# Minibinder replacements against a Nitrosopumilus output domain

The target was the Nitrosopumilus output domain-containing protein from a Thermoprotei archaeon.

Target sequence: MSEKRELVRNFLKEVLSEVFAPSFYVVLEYHTSKMLGEDFADCLMRDPRKAYEIMTKVLNSEYTVHILDSLVSRHLESLGIDIKDSIMKLKEGDNKLIILAAEKYFKLRRRK

Starting binder: MSEEERRRRLIERLVEELYEAHDAFEKALVRVLKAQGKSSEEIDEELERDRRRFREAIREFVEEIRRRRQ

The two are predicted to dock like this:
Amino acid sequence: MSEKRELVRNFLKEVLSEVFAPSFYVVLEYHTSKMLGEDFADCLMRDPRKAYEIMTKVLNSEYTVHILDSLVSRHLESLGIDIKDSIMKLKEGDNKLIILAAEKYFKLRRRK
Amino acid sequence: MSEEERRRRLIERLVEELYEAHDAFEKALVRVLKAQGKSSEEIDEELERDRRRFREAIREFVEEIRRRRQ
Repeated sequence: MSEKRELVRNFLKEVLSEVFAPSFYVVLEYHTSKMLGEDFADCLMRDPRKAYEIMTKVLNSEYTVHILDSLVSRHLESLGIDIKDSIMKLKEGDNKLIILAAEKYFKLRRRK
Repeated sequence: MSEEERRRRLIERLVEELYEAHDAFEKALVRVLKAQGKSSEEIDEELERDRRRFREAIREFVEEIRRRRQ
């Protein structure tokens, strides 16, 4: 199901740009391609723990990834999406919350 | 130490950690942009754009934390 992958990819591109830096997703893609030969969204869907590890390498600490998770959660809350820990669940091998967040994020963007 | 002072110091530490992470991120970004064949001018423009957005994101983060009560 590539539709969910594309939702997650575009969600991360927009939200990480908003809460951290516009080029953050580009750096994730570079590291994922170099380490695994696949794109970051594919990695996240197939192996959420590995996607978490890549994020940790880019941000240079798990503490900073936890802060990033808080920024994402607060951004979602400001949009009326009550989902927390979507990034930290990746450490546990669980991508369900981030998929749900992406689905809700784009459902809101389609409203008038 | 008061609750307000404790919160202020926590925010300062979080901001410092975020700037350190962004410095590490910038080094990685420079490597990516060089691998893509970008000129020095293009790299500088990308870095400045990321820094501006990052500063704004930090400002929004701090403002939101201050609105929340502990």

All structures and binding effects described here were computed, and none was measured.

## Step 1: H22Q and L29K

With H22Q and L29K present, the binder's predicted hold loosened sharply relative to the starting design, which remained the template for further replacements. In the binder's first helix, His22 had rested against target Phe20, and Leu29 against target Ser23 and Val27. The variant could not be placed reliably, but a charge beside valine was plausibly costly.

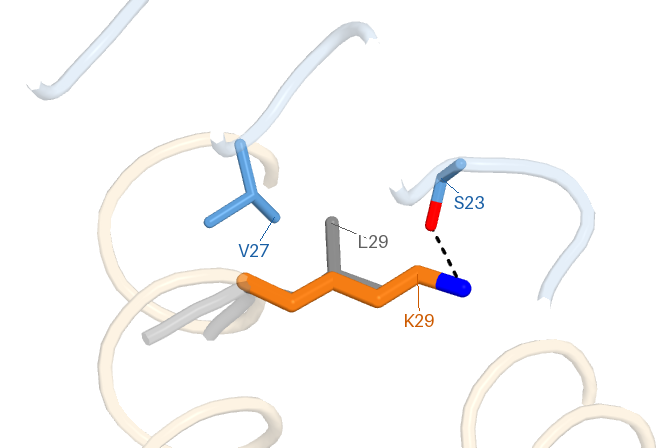
L29K beside target Ser23 and Val27, with the old side chain gray, the new one orange and target residues blue. Here and below, any dashes link polar atoms that lie close in one sampled model; only those that persist from model to model count as bonds in the text.

## Step 2: E46L and D50L

In the E46L/D50L variant, the modelled interaction was greatly weakened, with no dependable pose. In the binder's second helix, Glu46 had only grazed target Ser23, whereas Asp50 had hydrogen-bonded to that loop residue, including its backbone. A leucine side chain cannot supply such bonds.

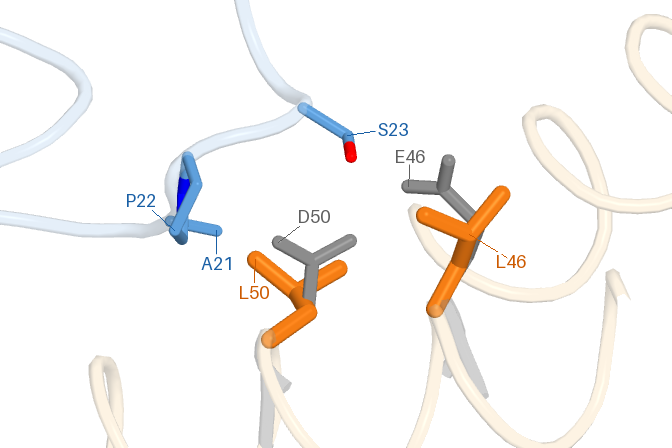
D50L and E46L, laid onto the earlier pose, with target Ala21, Pro22 and Ser23.

## Step 3: L29Q and R53Y

L29Q and R53Y in the binder weakened predicted binding and left its placement uncertain. Binder Arg53 had paired with target Glu18 and leaned on target Pro22. Tyrosine removed the charge needed for that salt bridge, while glutamine made binder position 29 polar, and either could have mattered.

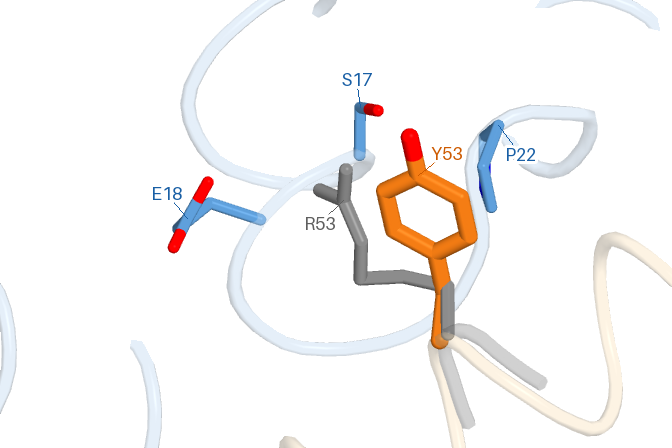
R53Y with target Ser17, Glu18 and Pro22.

## Step 4: V32I and D50N

Given V32I and D50N, the predicted hold tightened, and this became the template. Binder Ile32 retained valine's contacts with target Val27 and Tyr30, Asn50 kept the bonds to target Ser23, and Arg49 reached target Pro22. The loop apparently needed a hydrogen-bonding partner but no negative charge.

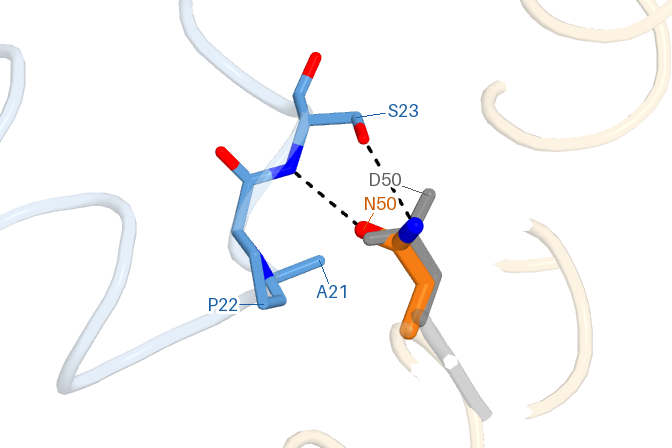
D50N with target Ala21, Pro22 and Ser23.

## Step 5: L14V and R52K

In the L14V/R52K variant, the computed interaction was strengthened, and both replacements were kept. Binder Val14 still met target Ile67 but no longer reached Tyr63, and binder Arg49 left target Pro22. Neither residue at binder position 52 steadily touched the target. These contacts did not explain the gain.

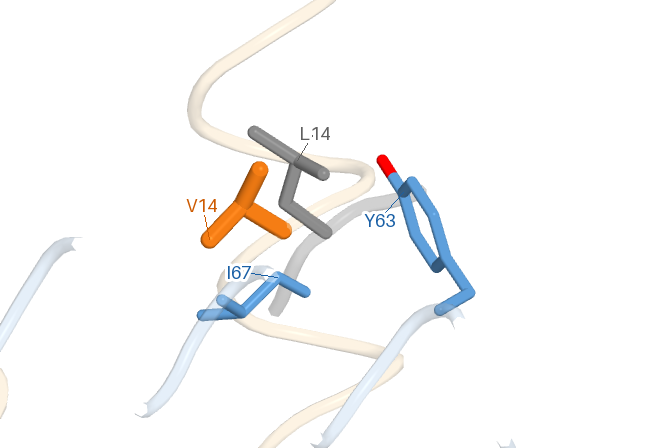
L14V with target Tyr63 and Ile67.

## Step 6: F25Y and R53K

F25Y and R53K greatly weakened predicted binding, and no trustworthy pose emerged. Binder Phe25 had nestled among target Phe20, Ala21, Ser23, Phe24 and Val27, a largely nonpolar site that may not accommodate a hydroxyl. Lysine also replaced the binder arginine that bonded to the backbone of target Glu18.

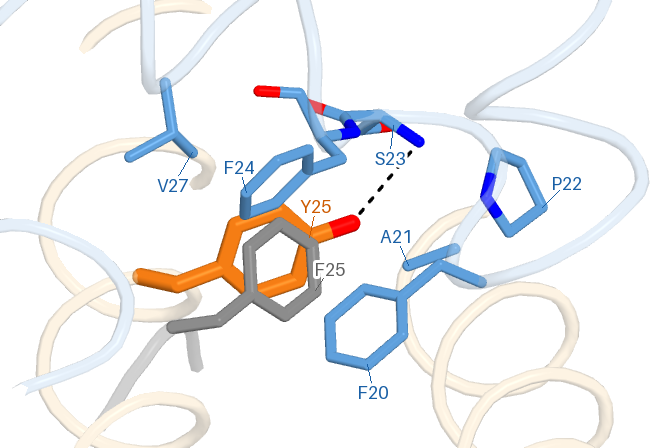
F25Y with target Phe20 through Phe24 and Val27.

## Step 7: F25M and R68E

With F25M and R68E, the modelled hold loosened considerably. Binder Met25 reached only target Phe24 and Val27, suggesting that it filled the site less well than a ring. Near the binder's end, Glu68 exchanged arginine's salt bridge to target Glu77 for one to Arg74. That relieved a like-charge pairing without rescuing the variant.

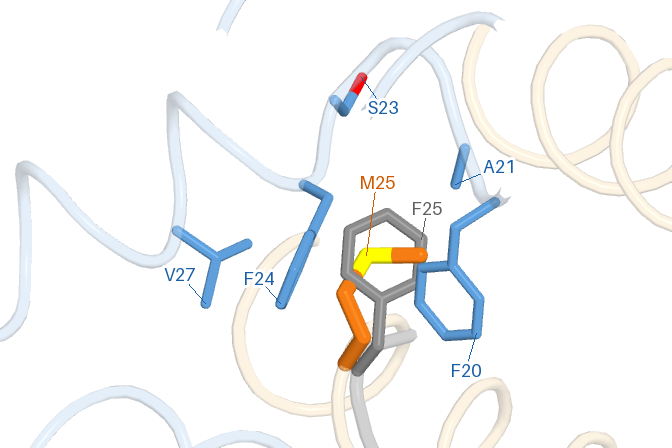
F25M with target Phe20, Ala21, Ser23, Phe24 and Val27.

## Step 8: L29I and I65L

In the L29I/I65L variant, the predicted interaction was much weaker and the pose unresolved. Binder Ile65 had only brushed target Arg74, so suspicion fell more on binder position 29. Isoleucine branches closer to the backbone than leucine and may have fitted poorly against target Ser23 and Val27.

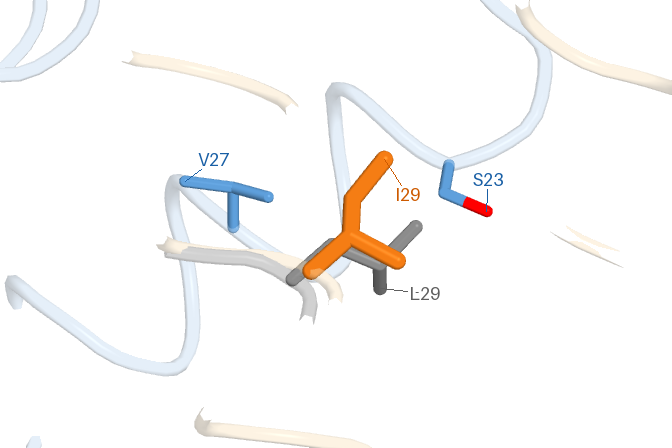
L29I with target Ser23 and Val27.

## Step 9: L18Q and R53Q

L18Q and R53Q sharply reduced predicted binding, and the pose shifted. Binder Gln18 abandoned leucine's contacts with target Ile67 and Leu71, bonding instead to Thr64 and the Leu59 backbone. Binder Gln53 bonded to the backbone of target Ser17 and Glu18, while binder Val14 lost target Ile67. The added hydrogen bonds apparently could not repay the lost nonpolar packing.

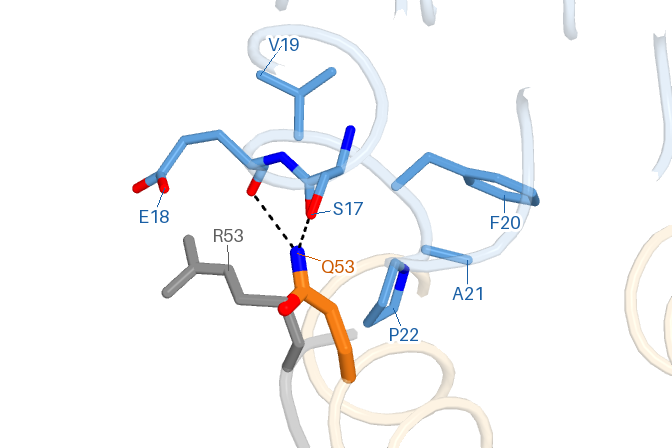
R53Q with target Ser17 through Pro22.

## Step 10: A24T, R31I and R53K

Once A24T, R31I and R53K were present, the computed hold was far looser. Binder Thr24 met target Asn60, and the edit at 31 added only a glancing contact with target Tyr30. Binder Lys53 stayed against target Glu18 and Pro22 but lost the backbone hydrogen bond, hinting that positive charge alone could not replace arginine.

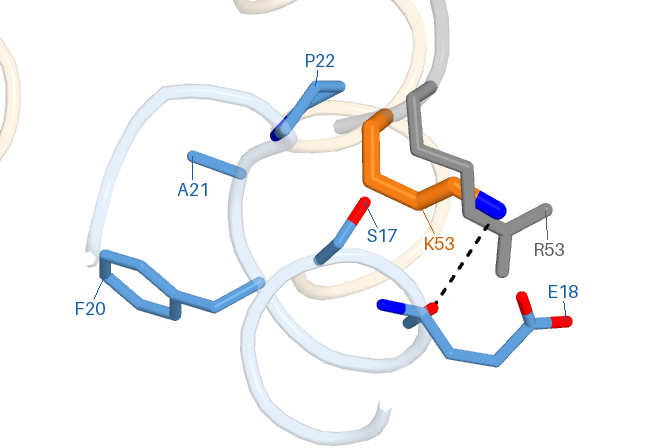
R53K with target Ser17, Glu18, Phe20, Ala21 and Pro22.

## Step 11: A24V and I65V

In the A24V/I65V variant, the predicted interaction was roughly preserved, and the template stood. Binder Val24 touched target Asn60 more fully than alanine had, while Val65 remained marginal to target Arg74. Both positions seemed to tolerate a small hydrophobic residue.

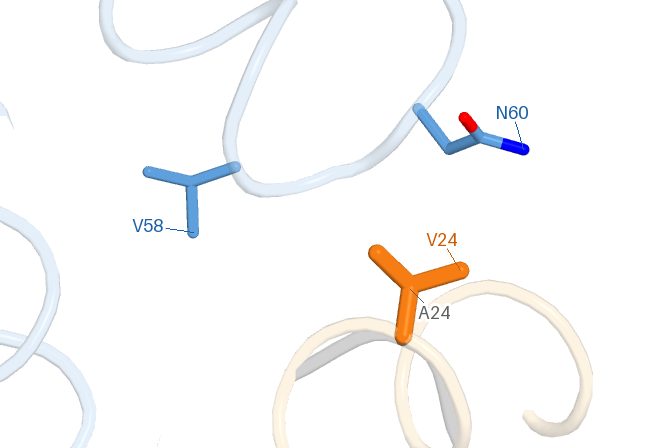
A24V with target Val58 and Asn60.

## Step 12: E17S and L29W

E17S and L29W weakened modelled binding substantially. Binder Ser17 kept glutamate's contact with target Tyr63. Binder Trp29 added target Val26 and a hydrogen bond to Ser23, but binder Glu46 lost its bond to that serine and Asn50 its packing there. The bulky ring may have crowded out its neighbors.

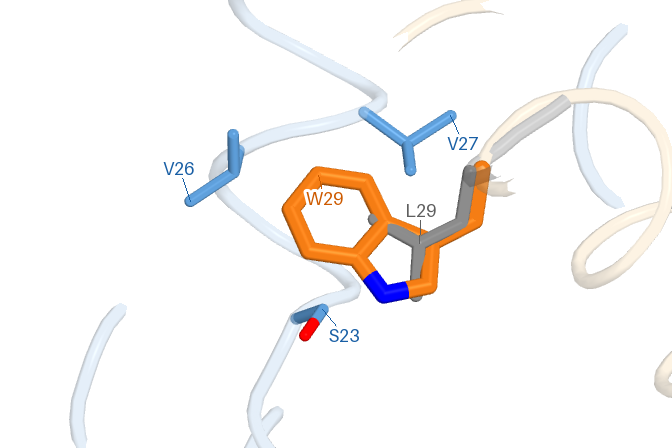
L29W with target Ser23, Val26 and Val27.

## Step 13: E17N and H22Y

With E17N and H22Y, the predicted hold tightened, giving a new template. Binder Asn17 stayed on target Tyr63 and Tyr22 on target Phe20, where a larger aromatic surface may have helped. Binder Arg49 regained target Pro22, although Leu18 lost target Leu71. Neither replacement could be credited separately.

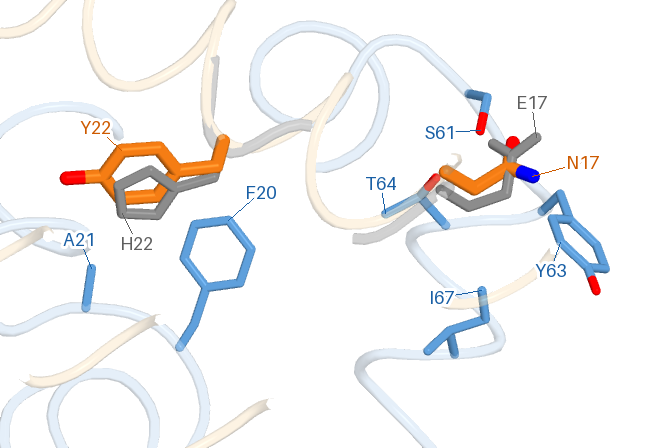
E17N and H22Y with target Phe20, Ala21, Ser61, Tyr63, Thr64 and Ile67.

## Step 14: A21T and A57P

In the A21T/A57P variant, the computed interaction was greatly weakened. Binder Thr21 added hydrogen bonds to alanine's partners, target Leu59 and Thr64, and Pro57 stayed on target Val19. However, binder Arg53 lost its backbone bond to target Glu18. Proline may have distorted the second helix, or threonine may have been too bulky.

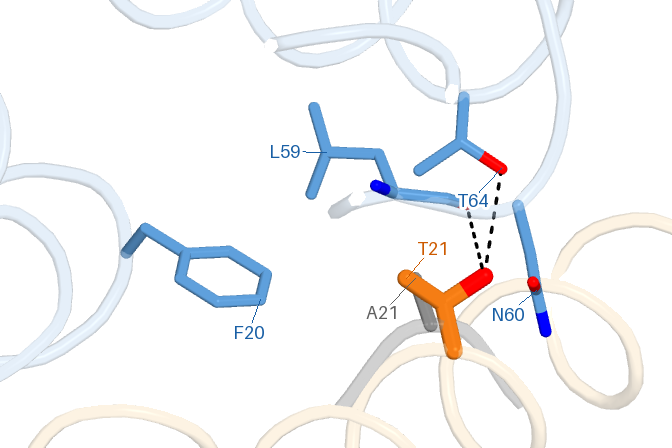
A21T with target Phe20, Leu59, Asn60 and Thr64.

## Step 15: L18K and F61L

L18K and F61L sharply weakened predicted binding. Binder Lys18 left target Ile67, reaching Leu71 and the Val19 backbone, while binder Leu61 kept target Arg74 but lost Leu71. Binder Val14 and Asn17 also lost their respective contacts with target Ile67 and Tyr63. Adding charge and removing a ring probably undermined this hydrophobic patch.

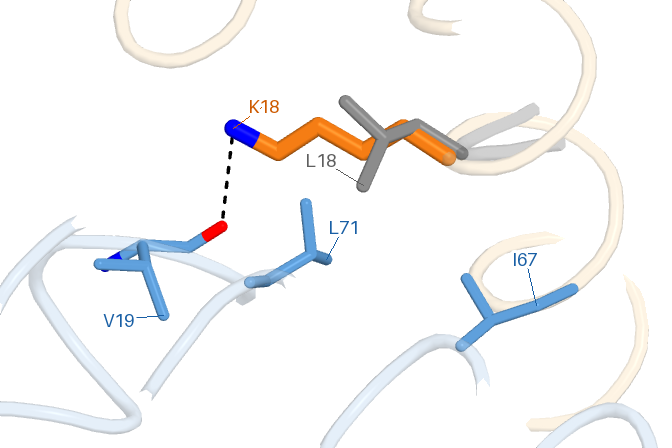
L18K with target Val19, Ile67 and Leu71, the old binder laid onto the new pose.

## Step 16: A21G, A35E and I65S

Given A21G, A35E and I65S, the modelled hold tightened, and all three entered the template. Binder Glu35 and Ser65 hydrogen-bonded to target Tyr30 and Arg74 respectively, from positions previously without steady contact. Binder Gly21 touched the target only lightly but may have allowed a closer approach: binder Asn17 gained target Ile67 and a backbone bond to Thr64, and binder Leu18 gained target Phe20.

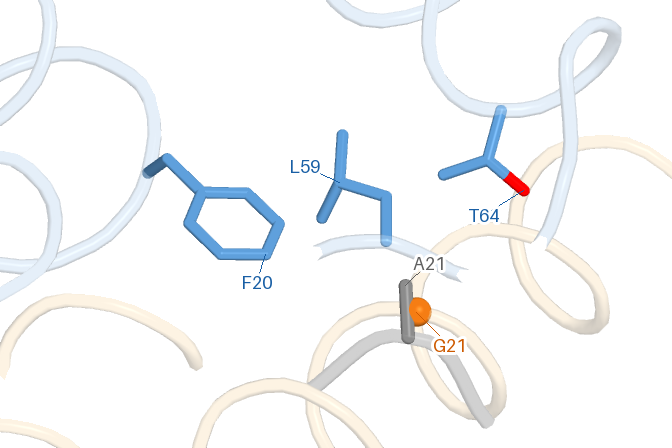
A21G with target Phe20, Leu59 and Thr64.

## Step 17: L18F and E35L

In the L18F/E35L variant, the predicted interaction was weakened, so neither was retained. Binder Phe18 added target Thr64 to leucine's contacts, but binder Asn17 lost target Ile67 and Arg53 its backbone bond to target Glu18, perhaps through crowding. Binder Leu35 lay against target Tyr30 without glutamate's hydrogen bond.

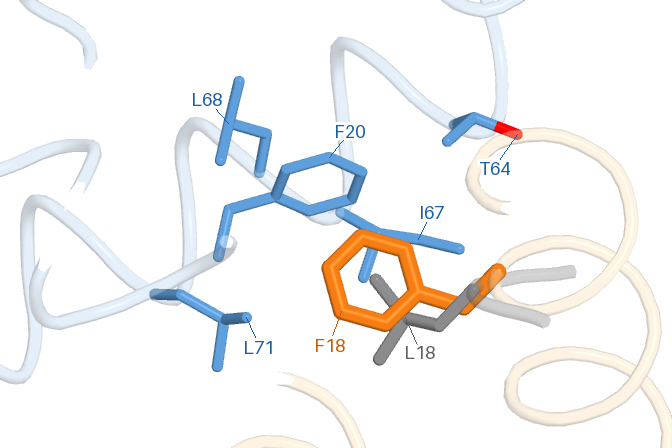
L18F with target Phe20, Thr64, Ile67, Leu68 and Leu71.

## The resulting design

The best design came from step 16 and carried L14V, E17N, A21G, H22Y, V32I, A35E, D50N, R52K and I65S. It was predicted to bind far better than the starting binder, with a confidently modelled interface.

Final binder: MSEEERRRRLIERVVENLYEGYDAFEKALVRILKEQGKSSEEIDEELERNRKRFREAIREFVEESRRRRQ

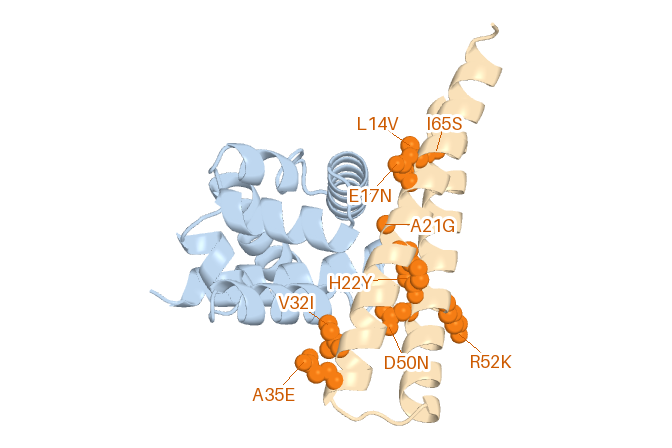
The final complex, with the target pale blue, the binder pale orange and side chains differing from the start as orange spheres.

## What the target wants

The predictions favored a closely fitted nonpolar center. Binder Phe25 filled the site around target Phe20, Phe24 and Val27, with binder Tyr22 and Phe54 also on Phe20, and Leu29 and Ile32 on Val27. Binder Val14, Leu18 and Phe61 together covered target Ile67 and Leu71. Glycine at binder position 21 appeared to leave useful room.

Around that center, the models favored specific polar partners: binder Asn50 for target Ser23, Arg53 for target Glu18, Glu35 for target Tyr30 and Ser65 for target Arg74.

Every variant that replaced binder Leu18, Phe25, Leu29 or Arg53 fared worse, although none changed one residue alone. The predictions argued against charge or extra bulk at binder positions 18 and 29, leucine at 50, proline within a helix, and new hydrogen bonds bought at the expense of existing packing.